# Side-chain replacements in an antibody Fv against TnpV

The antibody Fv covered a largely helical surface of the TnpV protein from Oscillospiraceae, where tyrosines and a histidine lay among glutamates and a lysine. All structures and effects on binding came from a prediction model, and none was measured.

Target: MIIRSKDKVQAGGKNKPVWVLDTDALTVTYNTPDADPSVTTFSSDHIKYHLHYSAEYRPTRLKKLVNDGTILGYLTELDRSVAEAIERQVGKMLENDVEYIRAVAVRDLAKARGLENMDRLIAREPVYEAMVYV

Starting Fv: VH: QVQLQQSGPRLVRPSQTLSLTCAISGDSVNKWFIHWSWIRQSPSRGLEWLGRTYYDSTWKNDYAVSVKSRITVNPDTSRNQFTLQLNSVTPEDTALYYCARSNSPKIEGAFDYWGQGTLVTVSS VL: QSALTQPASVSGSPGQSITISCTGTSSDIGGYGKVSWYQQHPDKAPKVLLYDVSKRPSGVSSRFSGSKSGNTASLTISGLQAEDQADYHCSSYVGFLTIVFGGGTKLTVL

A model of the two together, with the target as the first chain:
Amino acid sequence: MIIRSKDKVQAGGKNKPVWVLDTDALTVTYNTPDADPSVTTFSSDHIKYHLHYSAEYRPTRLKKLVNDGTILGYLTELDRSVAEAIERQVGKMLENDVEYIRAVAVRDLAKARGLENMDRLIAREPVYEAMVYV
Amino acid sequence: QVQLQQSGPRLVRPSQTLSLTCAISGDSVNKWFIHWSWIRQSPSRGLEWLGRTYYDSTWKNDYAVSVKSRITVNPDTSRNQFTLQLNSVTPEDTALYYCARSNSPKIEGAFDYWGQGTLVTVSS
Amino acid sequence: QSALTQPASVSGSPGQSITISCTGTSSDIGGYGKVSWYQQHPDKAPKVLLYDVSKRPSGVSSRFSGSKSGNTASLTISGLQAEDQADYHCSSYVGFLTIVFGGGTKLTVL
């Protein structure tokens, strides 16, 4: 889905939207007069799932963010906040994961890594439900 | 309105492959956040989830441990359908087979549309 | 055996309330456990009644309600009617990959 702001600007001899969001490419384009466009590409799963969720279930809000020129700041803060929430949740889970603690204590690093990866996947889901699928 | 229409053979010999098709109308097999599952029901065991396929820029599958070595679930975007293949069947695979749609468990997770069911008998 | 435990049968009279239990573990209902309930009339596919423990899809009567406490989810049917006579199944996610069902409960309306 491509969402273009209502506000336009003359750029490169054409009348272009000031802001363009591409939910499939995960890009935000900012067009200014007499300059090349500024393109920000997001690479995290957090933004990928949030944009696809928003396109399907929150399209009016997504369009408002683009029209208001706040979409880039919104996505940048969301990406960082989700990452921080996941790290907090993983930390809590690892403190109480007896098998992880045991694997570290006996220096079975392959097992410890596998257990941490599982806990990270589990920790991600409630964070996504609270912050990404909204 | 979403509808799921099942087709496939009703009698399969032991050691053969059970193949069923679920045709989708009113929705798309590659729709984000939608999962396409096969579920079977027998009088002695009740409902049993077998596996699913779904799209999130790539095609993903998840299978129940009990059938993981024998099952394949494939989408077909050109025909807007998905299929079940269950290899090396035994009489214990005799059941009423359903296809079903759900939202991702990250959103709702309920099976909100079901096919009509196909009774598959495995006998020698 | 089913991963989730339901009573094999329950019965009630028209107008009464009944409750069907669904008991699992801390790994399913007691944990992440997005619990759903399905109604199945004879020779019909299951039909969703509740999802995410207590949420009703559009078109499902407010007589159906759900709750969860610890490792047990409950379906309550108030104002029991003859057409409520059916099989009832619960389900839960174990994490985000595995789906398990209860053994089913036959509701008889006397």
């Amino acid at each position: 889905m491509i969402i273009r702001s209502k506000d336009k600007v003359q750029a490169g001899g054409k009348n272009k939207p000031v802001w363009v969001l591409d939910t499939d490419a995960l890009t935000v384009t900012y067009n200014t007069p007499d300059a090349d466009p500024s393109v920000t590409t997001f690479s995290s799963d957090h933004i990928k799932y949030h944009l696809h969720y928003s396109a399907e279930y929150r399209p009016t809000r997504l369009k408002k963010l683009v029209n208001d020129g706040t979409i880039l700041g919104y996505l940048t803060e969301l990406d960082r906040s989700v990452a921080e929430a996941i790290e907090r949740q993983v930390g809590k889970m690892l403190e109480n994961d007896v098998e992880y603690i045991r694997a570290v204590a006996v220096r079975d690093l392959a097992k410890a890594r596998g257990l941490e990866n599982m806990d990270r996947l589990i920790a991600r889901e409630p964070v996504y439900e609270a912050m990404v699928y909204v | 309105q979403v509808q799921l229409q099942q087709s496939g053979p009703r009698l399969v010999r032991p050691s053969q492959t059970l193949s069923l098709t679920c045709a989708i109308s009113g929705d798309s097999v590659n729709k984000w956040f939608i999962h396409w599952s096969w579920i079977r029901q027998s009088p002695s065991r009740g409902l049993e989830w077998l596996g699913r396929t779904y799209y999130d820029s790539t095609w993903k599958n998840d299978y129940a441990v009990s059938v993981k070595s024998r099952i394949t679930v494939n989408p077909d975007t050109s025909r807007n359908q998905f299929t079940l293949q269950l290899n090396s069947v035994t009489p214990e695979d005799t059941a009423l087979y359903y296809c079903a749609r759900s939202n991702s468990p990250k959103i709702e997770g309920a099976f909100d549309y079901w096919g009509q069911g196909t009774l598959v008998t495995v006998s020698s | 055996q089913s991963a989730l435990t339901q009573p094999a049968s329950v019965s009630g009279s028209p107008g009464q309330s009944i409750t069907i239990s669904c008991t699992g573990t801390s790994s399913d209902i007691g944990g992440y456990g997005k619990v759903s309930w399905y109604q199945q009339h004879p020779d019909k596919a299951p039909k969703v009644l509740l999802y995410d423990v207590s949420k009703r899809p559009s078109g499902v009567s407010s007589r159906f309600s759900g709750s969860k406490s610890g490792n047990t989810a409950s379906l309550t049917i108030s104002g029991l009617q003859a057409e409520d006579q059916a099989d009832y199944h619960c389900s839960s996610y174990v994490g985000f990959l595995t789906i398990v069902f209860g053994g089913g409960t036959k509701l008889t309306v006397l």

Numbering is sequential along each chain; residues marked heavy or light belong to the binder, and all others to the target. Initially, heavy Trp32, heavy Phe33 and heavy Asp56 together covered target Lys48, Tyr49, His52, Tyr53 and Tyr133, while binder lysines paired with the glutamates. Each mutant was built from and compared with the template, the best design up to that point.

## Heavy I107W + light Y32D

Heavy Ile107, in CDR-H3, rested against target Tyr53, and light Tyr32, in CDR-L1, grazed Glu129. By the model's reckoning, the mutant was a far weaker binder than the template. It could not be placed reliably. Tryptophan may have crowded Tyr53, or aspartate repelled Glu129.

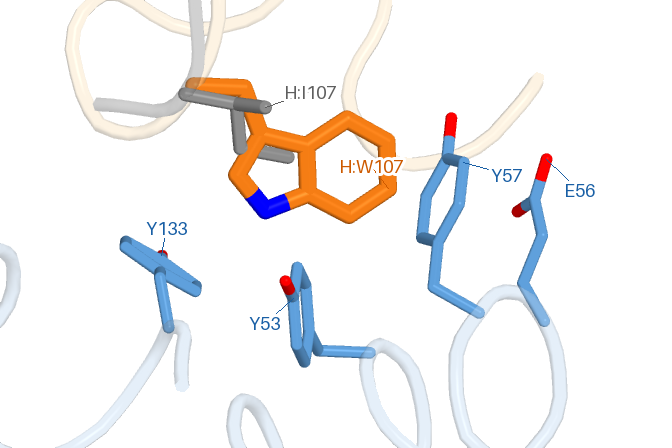
Heavy I107W near target Tyr53 and Tyr57, with the old side chain gray, the new one orange and target residues blue. In every panel, a dashed line is a polar contact in that particular model; only those that persist from model to model count as bonds in the text.

## Heavy K31M + light F96R

Heavy Lys31, in CDR-H1, formed a salt bridge with target Glu56, and light Phe96, in CDR-L3, lay against Glu125. Engineered into the template, these replacements greatly loosened predicted binding. No dependable pose emerged. Neutral methionine could not keep the salt bridge, though the arginine may also have contributed.

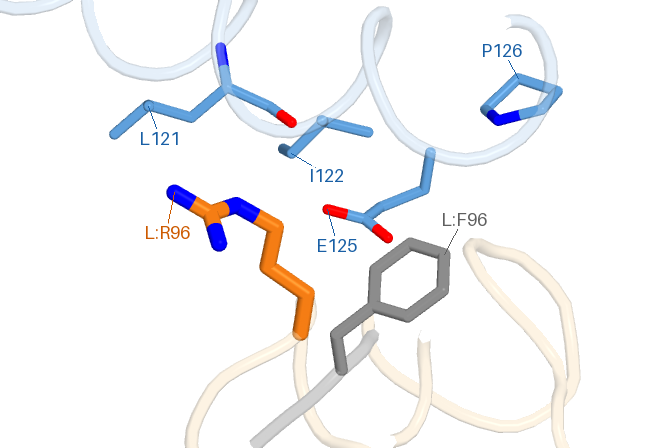
Light F96R beside target Ile122, Glu125 and Pro126.

## Light Y32S + light F96Y

Light Tyr32 skimmed target Glu129, while light Phe96 met Glu125. The mutant's predicted engagement with the target faded. Its placement was uncertain, so no contacts distinguished the effect of removing one ring from that of adding a hydroxyl to the other.

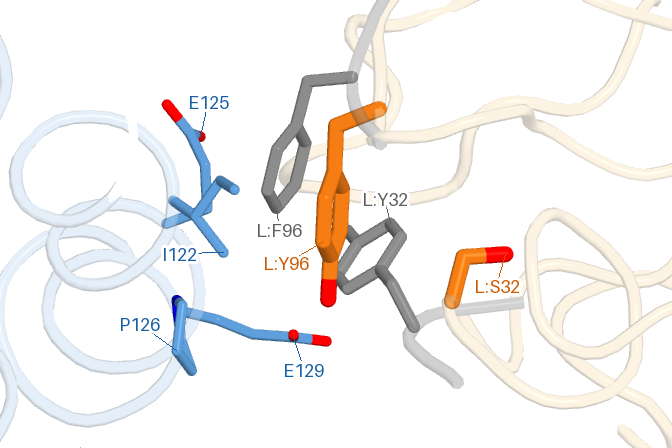
Light Y32S and light F96Y near target Glu125, Pro126 and Glu129.

## Heavy K106Y + heavy I107R

Heavy Lys106 paired with target Glu125 and lay along Tyr133; heavy Ile107 contacted Tyr53. The model judged this mutant a much weaker binder. It found no convincing arrangement, perhaps because CDR-H3 could not accommodate a rigid ring beside a long, charged arginine.

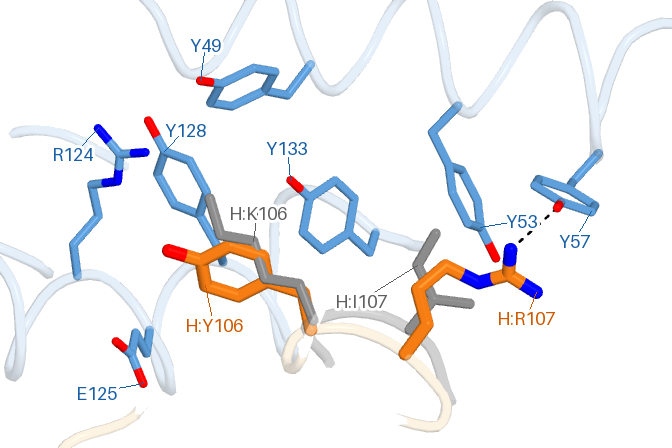
Heavy K106Y and heavy I107R among target Tyr53, Glu125 and Tyr133.

## Heavy K106G + light T98F

Heavy Lys106 engaged target Glu125 and Tyr133, whereas light Thr98 had no lasting partner. Introducing these replacements tightened computed binding greatly, and the mutant became the template.

Heavy Gly106 only brushed Glu129 and Tyr133, and light Phe98 made no stable contact, so direct interactions did not explain the gain. Glycine may have relaxed the loop, or phenylalanine helped shape CDR-L3; neither was tested alone.

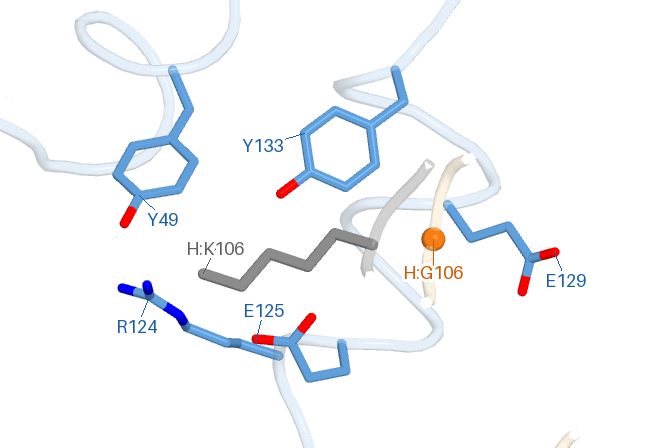
Heavy K106G near target Glu125, Glu129 and Tyr133.

## Heavy K31A + heavy G106Y

Heavy Lys31 still paired with target Glu56, and heavy Gly106 just reached Glu129 and Tyr133. The mutant's modelled engagement fell sharply.

Heavy Ala31 lost the salt bridge, while heavy Tyr106 settled against Glu125, Tyr128, Glu129 and Tyr133. Heavy Ser57 also gained a hydrogen bond to Lys48, and heavy Ile107 reached Tyr57. The added contacts apparently could not offset the missing charge pair, or the tyrosine itself strained the loop.

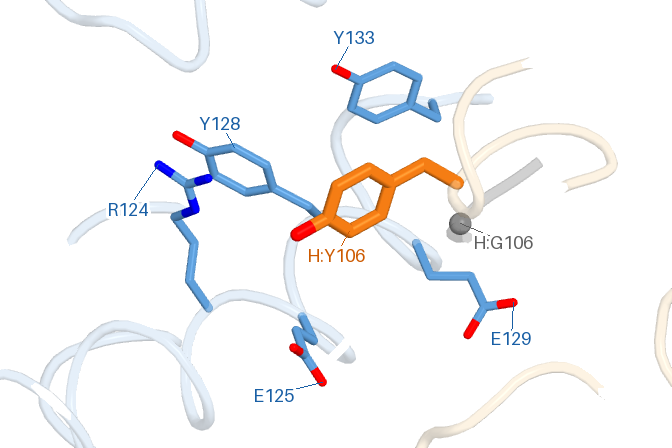
Heavy G106Y among target Glu125, Tyr128, Glu129 and Tyr133.

## Light Y32L + light G95F

Light Tyr32 now leaned on target Pro126, and light Gly95 scarcely met Ile122. By the model's estimate, the mutant bound about as well as the template, which was retained. Light Phe95 pressed against Ile122, but light Leu32 only grazed Ile122 and Pro126. Nonpolar contact gained at one position may have balanced that lost at the other.

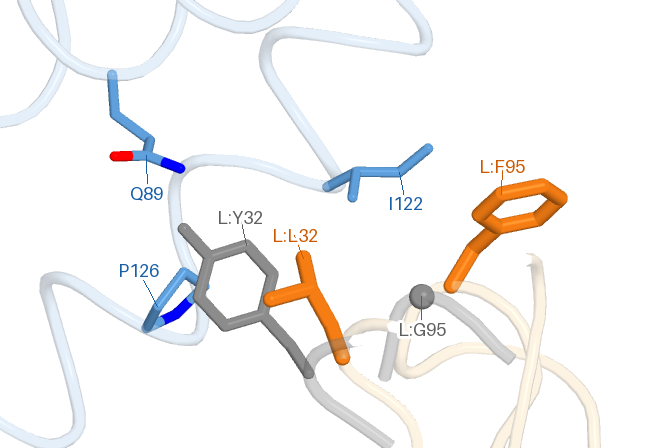
Light Y32L and light G95F beside target Gln89, Ile122 and Pro126.

## Heavy Y54I + heavy S104E

Heavy Tyr54, in CDR-H2, lightly touched target Tyr49, as heavy Ser104 did Tyr133. Built into the template, the pair severely loosened predicted binding.

Heavy Ile54 lost contact, and heavy Glu104 hydrogen-bonded to Tyr133 but approached Glu125. The pose shifted: heavy Pro105 took over Tyr53 and Tyr133 from heavy Ile107, light Tyr32 left Pro126, and heavy Glu108 neared Glu129. Repulsion between carboxylates plausibly outweighed the new bond.

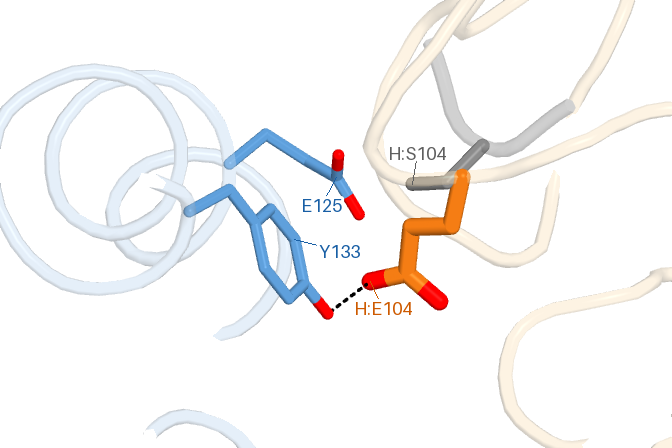
Heavy S104E with target Glu125 and Tyr133.

## Light Y32R + light F96L

Both original rings rested on target Pro126, and light Phe96 also covered Glu125. Engagement was predicted to weaken in this mutant. Light Arg32 kept Pro126 and added a salt bridge to Glu129, while light Leu96 retained only Glu125. The new ion pair may not have repaid the cost of stripping water from its charges.

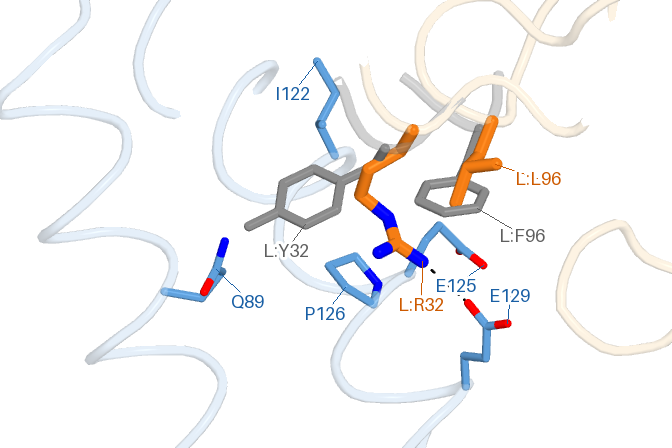
Light Y32R and light F96L near target Glu125, Pro126 and Glu129.

## Light V94L + light F96P

Light Val94 had no persistent contact, while light Phe96 lay over target Glu125 and Pro126. The model rated the mutant about as good a binder as the template, and it was not carried forward.

Light Leu94 reached Ile122, and light Pro96 only skimmed Glu125. In a shifted pose, heavy Pro105 replaced heavy Ile107 against Tyr53 and Tyr133, heavy Ser104 met Tyr133, and heavy Lys31 parted from Glu56. Gains and losses seemingly cancelled.

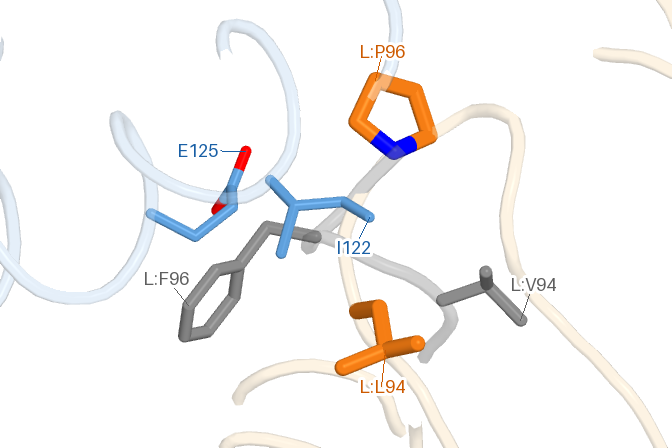
Light V94L and light F96P near target Ile122 and Glu125, with the old binder laid onto the new pose.

## Heavy Y54K + light K34Y

Heavy Tyr54 brushed target Tyr49, and light Lys34, in CDR-L1, formed a salt bridge with Glu129. Together these replacements loosened modelled binding drastically. The complex had no trustworthy geometry. Losing the charge opposite Glu129 was a plausible cause, although the heavy-chain replacement could have shared the blame.

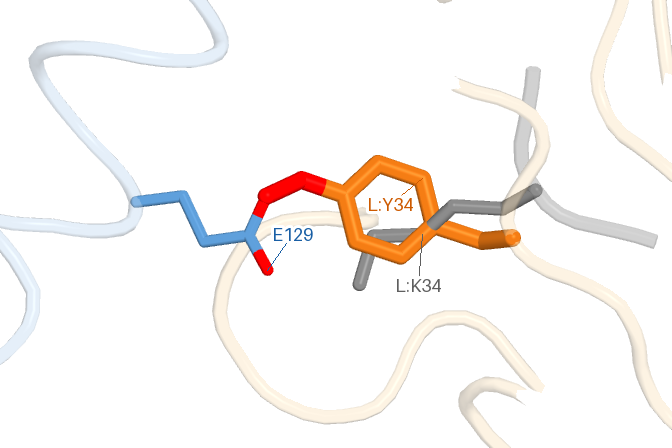
Light K34Y beside target Glu129.

## Heavy P105K + heavy G106K

Heavy Pro105 made glancing contact with target Glu125, and heavy Gly106 with Glu129 and Tyr133. The mutant's expected engagement dropped steeply.

Heavy Lys105 lay against Tyr53 and Tyr133, but heavy Lys106 found no steady partner. Heavy Ile107 lost both tyrosines, and heavy Phe33 lost Tyr133. Exchanging proline and glycine, which favor tight turns, for adjacent positive charges may have distorted the loop.

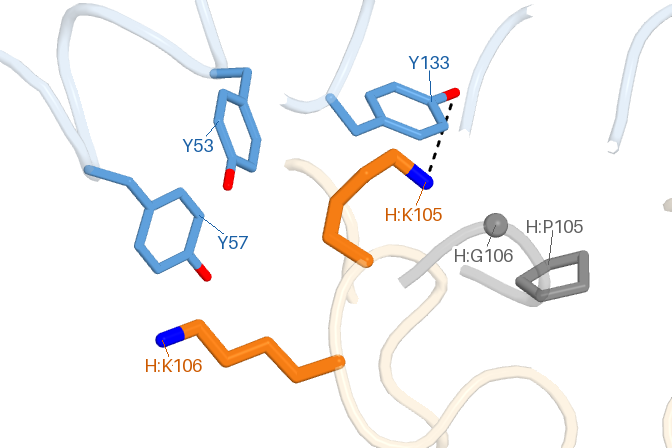
Heavy P105K and heavy G106K near target Tyr53, Tyr57 and Tyr133, with the old binder superimposed on the new pose.

## Heavy E108P + light F96P

Heavy Glu108 made no regular contact, and light Phe96 covered target Glu125 and Pro126. By the model's reckoning, the mutant was a stronger binder, and it became the template.

Heavy Pro108 also lacked a partner, and light Pro96 just reached Glu125. However, light Tyr93 gained a hydrogen bond to Glu125, and heavy Pro105 took Tyr53 and Tyr133 from heavy Ile107, while heavy Lys31 lost Glu56. The prolines probably acted indirectly, by constraining the loops or removing a negative charge near an acidic surface.

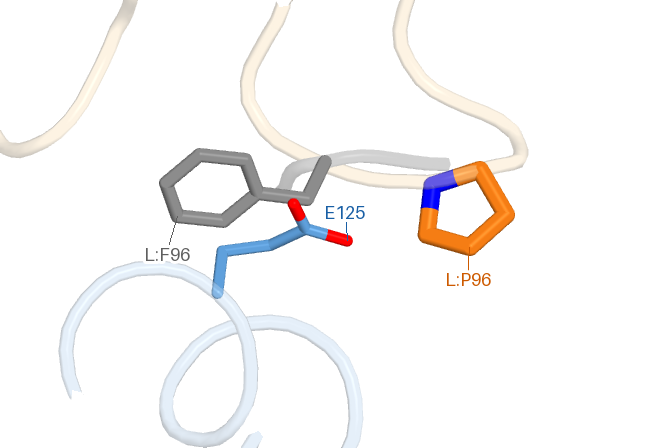
Light F96P beside target Glu125, with the old binder overlaid on the new pose.

## Light K34H + light D52W

Target Glu129 was paired with light Lys34 but also lay near the like charge of light Asp52, in CDR-L2. Placed in the template, the replacements greatly loosened computed binding.

Light Trp52 rested on Glu129, light His34 held no contact, and the pose shifted, separating heavy Pro105 from Tyr53. Histidine is mostly uncharged at neutral pH, and any relief from repulsion apparently failed to compensate for the lost salt bridge or the added bulk.

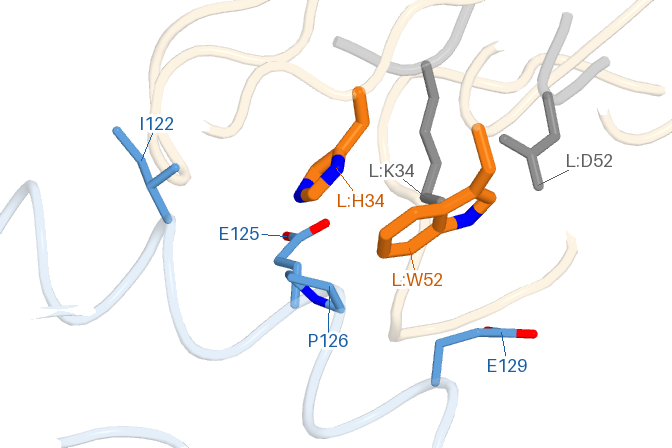
Light K34H and light D52W near target Glu125, Pro126 and Glu129.

## Heavy G106K + light V94L

In this template, heavy Gly106 had no consistent contact, and light Val94 grazed target Ile122 and Glu125. The mutant's predicted engagement intensified, making it the new template.

Light Leu94 settled against Ile122, and light Tyr32 gained contact with Gln89. The restored heavy Lys106 lay along Tyr57 instead of pairing with Glu125. Leucine's longer reach probably suited the nonpolar patch, and the intervening replacements may have given lysine a better setting, but their shares were not separated.

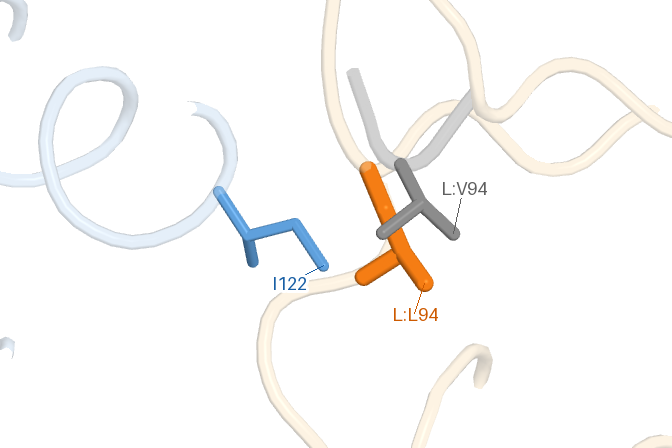
Light V94L beside target Ile122.

## Light K34N + light L94M

Light Lys34 paired with target Glu129, and light Leu94 contacted Ile122. The model ranked the mutant a weaker binder than the template.

Light Met94 kept Ile122, but light Asn34 had no stable partner, and light Tyr93 lost its hydrogen bond to Glu125. Heavy Asp56 gained contact with Lys48. The polar losses seemed the likelier cause, consistent with the other mutants lacking light Lys34.

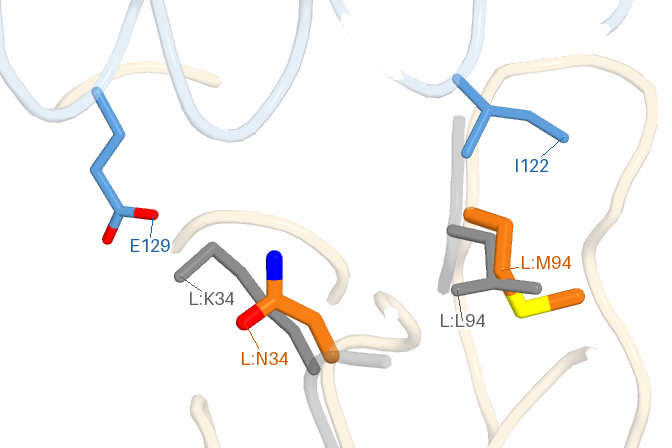
Light K34N and light L94M with target Ile122 and Glu129.

## Light Y93F + light L97F

Light Tyr93 lay against target Glu125 and hydrogen-bonded to it, while light Leu97 skimmed Leu121. Engineered into the template, the two phenylalanines loosened predicted binding. Light Phe93 stayed against Glu125 without the bond, and light Phe97 met Leu121 more fully. The missing hydroxyl may have been worth more than the added nonpolar contact.

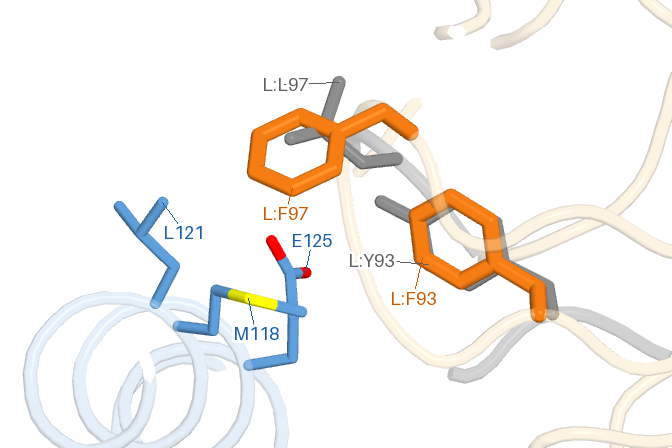
Light Y93F and light L97F near target Met118, Leu121 and Glu125.

## What the predictions favored

The best design was the heavy G106K + light V94L mutant, with a confidently modelled interface and far stronger predicted binding than the starting Fv. With heavy Lys106 restored, it differed from the start by heavy E108P + light V94L + light F96P + light T98F.

Final Fv: VH: QVQLQQSGPRLVRPSQTLSLTCAISGDSVNKWFIHWSWIRQSPSRGLEWLGRTYYDSTWKNDYAVSVKSRITVNPDTSRNQFTLQLNSVTPEDTALYYCARSNSPKIPGAFDYWGQGTLVTVSS VL: QSALTQPASVSGSPGQSITISCTGTSSDIGGYGKVSWYQQHPDKAPKVLLYDVSKRPSGVSSRFSGSKSGNTASLTISGLQAEDQADYHCSSYLGPLFIVFGGGTKLTVL

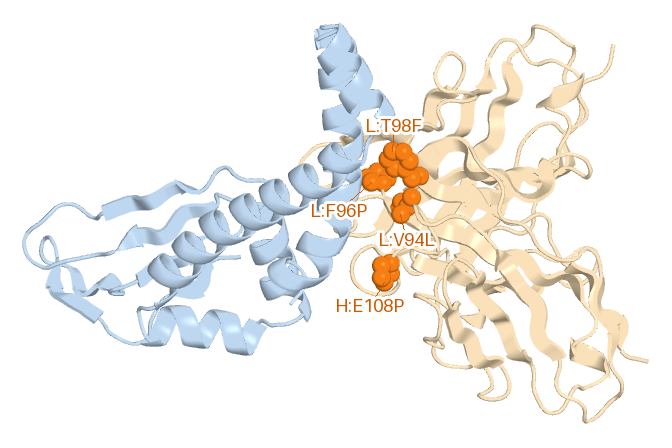
The final complex, with the target pale blue, the binder pale orange and side chains that differ from the start as orange spheres.

On the heavy chain, the predictions favored rings against the target's aromatic surface. Heavy Trp32 covered Lys48, Tyr49 and His52, heavy Phe33 covered His52, Tyr53 and Tyr133, and heavy Asp56 bonded to Lys48 and Tyr49, though none of these was varied. Heavy Pro105 met Tyr53 and Tyr133, and heavy Lys106, whose value seemed to depend on context, met Tyr57.

Opposite the glutamates, they favored positive charges and a hydrogen-bond donor: light Lys34 for Glu129, heavy Lys31 for Glu56 (paired again in the final complex), and light Tyr93 for Glu125. The nonpolar patch took light Leu94 at Ile122 and light Phe98 at Met118 and Ile122, with light Tyr32 spanning Pro126 and Gln89. Heavy Pro108 and light Pro96 probably served loop shape.

Because replacements came in pairs, individual warnings remained inferences. The predictions disfavored mutants that removed heavy Lys31 or light Lys34, brought carboxylates toward Glu125 or Glu129, or put large aromatic residues at heavy positions 106 and 107. Added contacts alone did not ensure better predicted binding.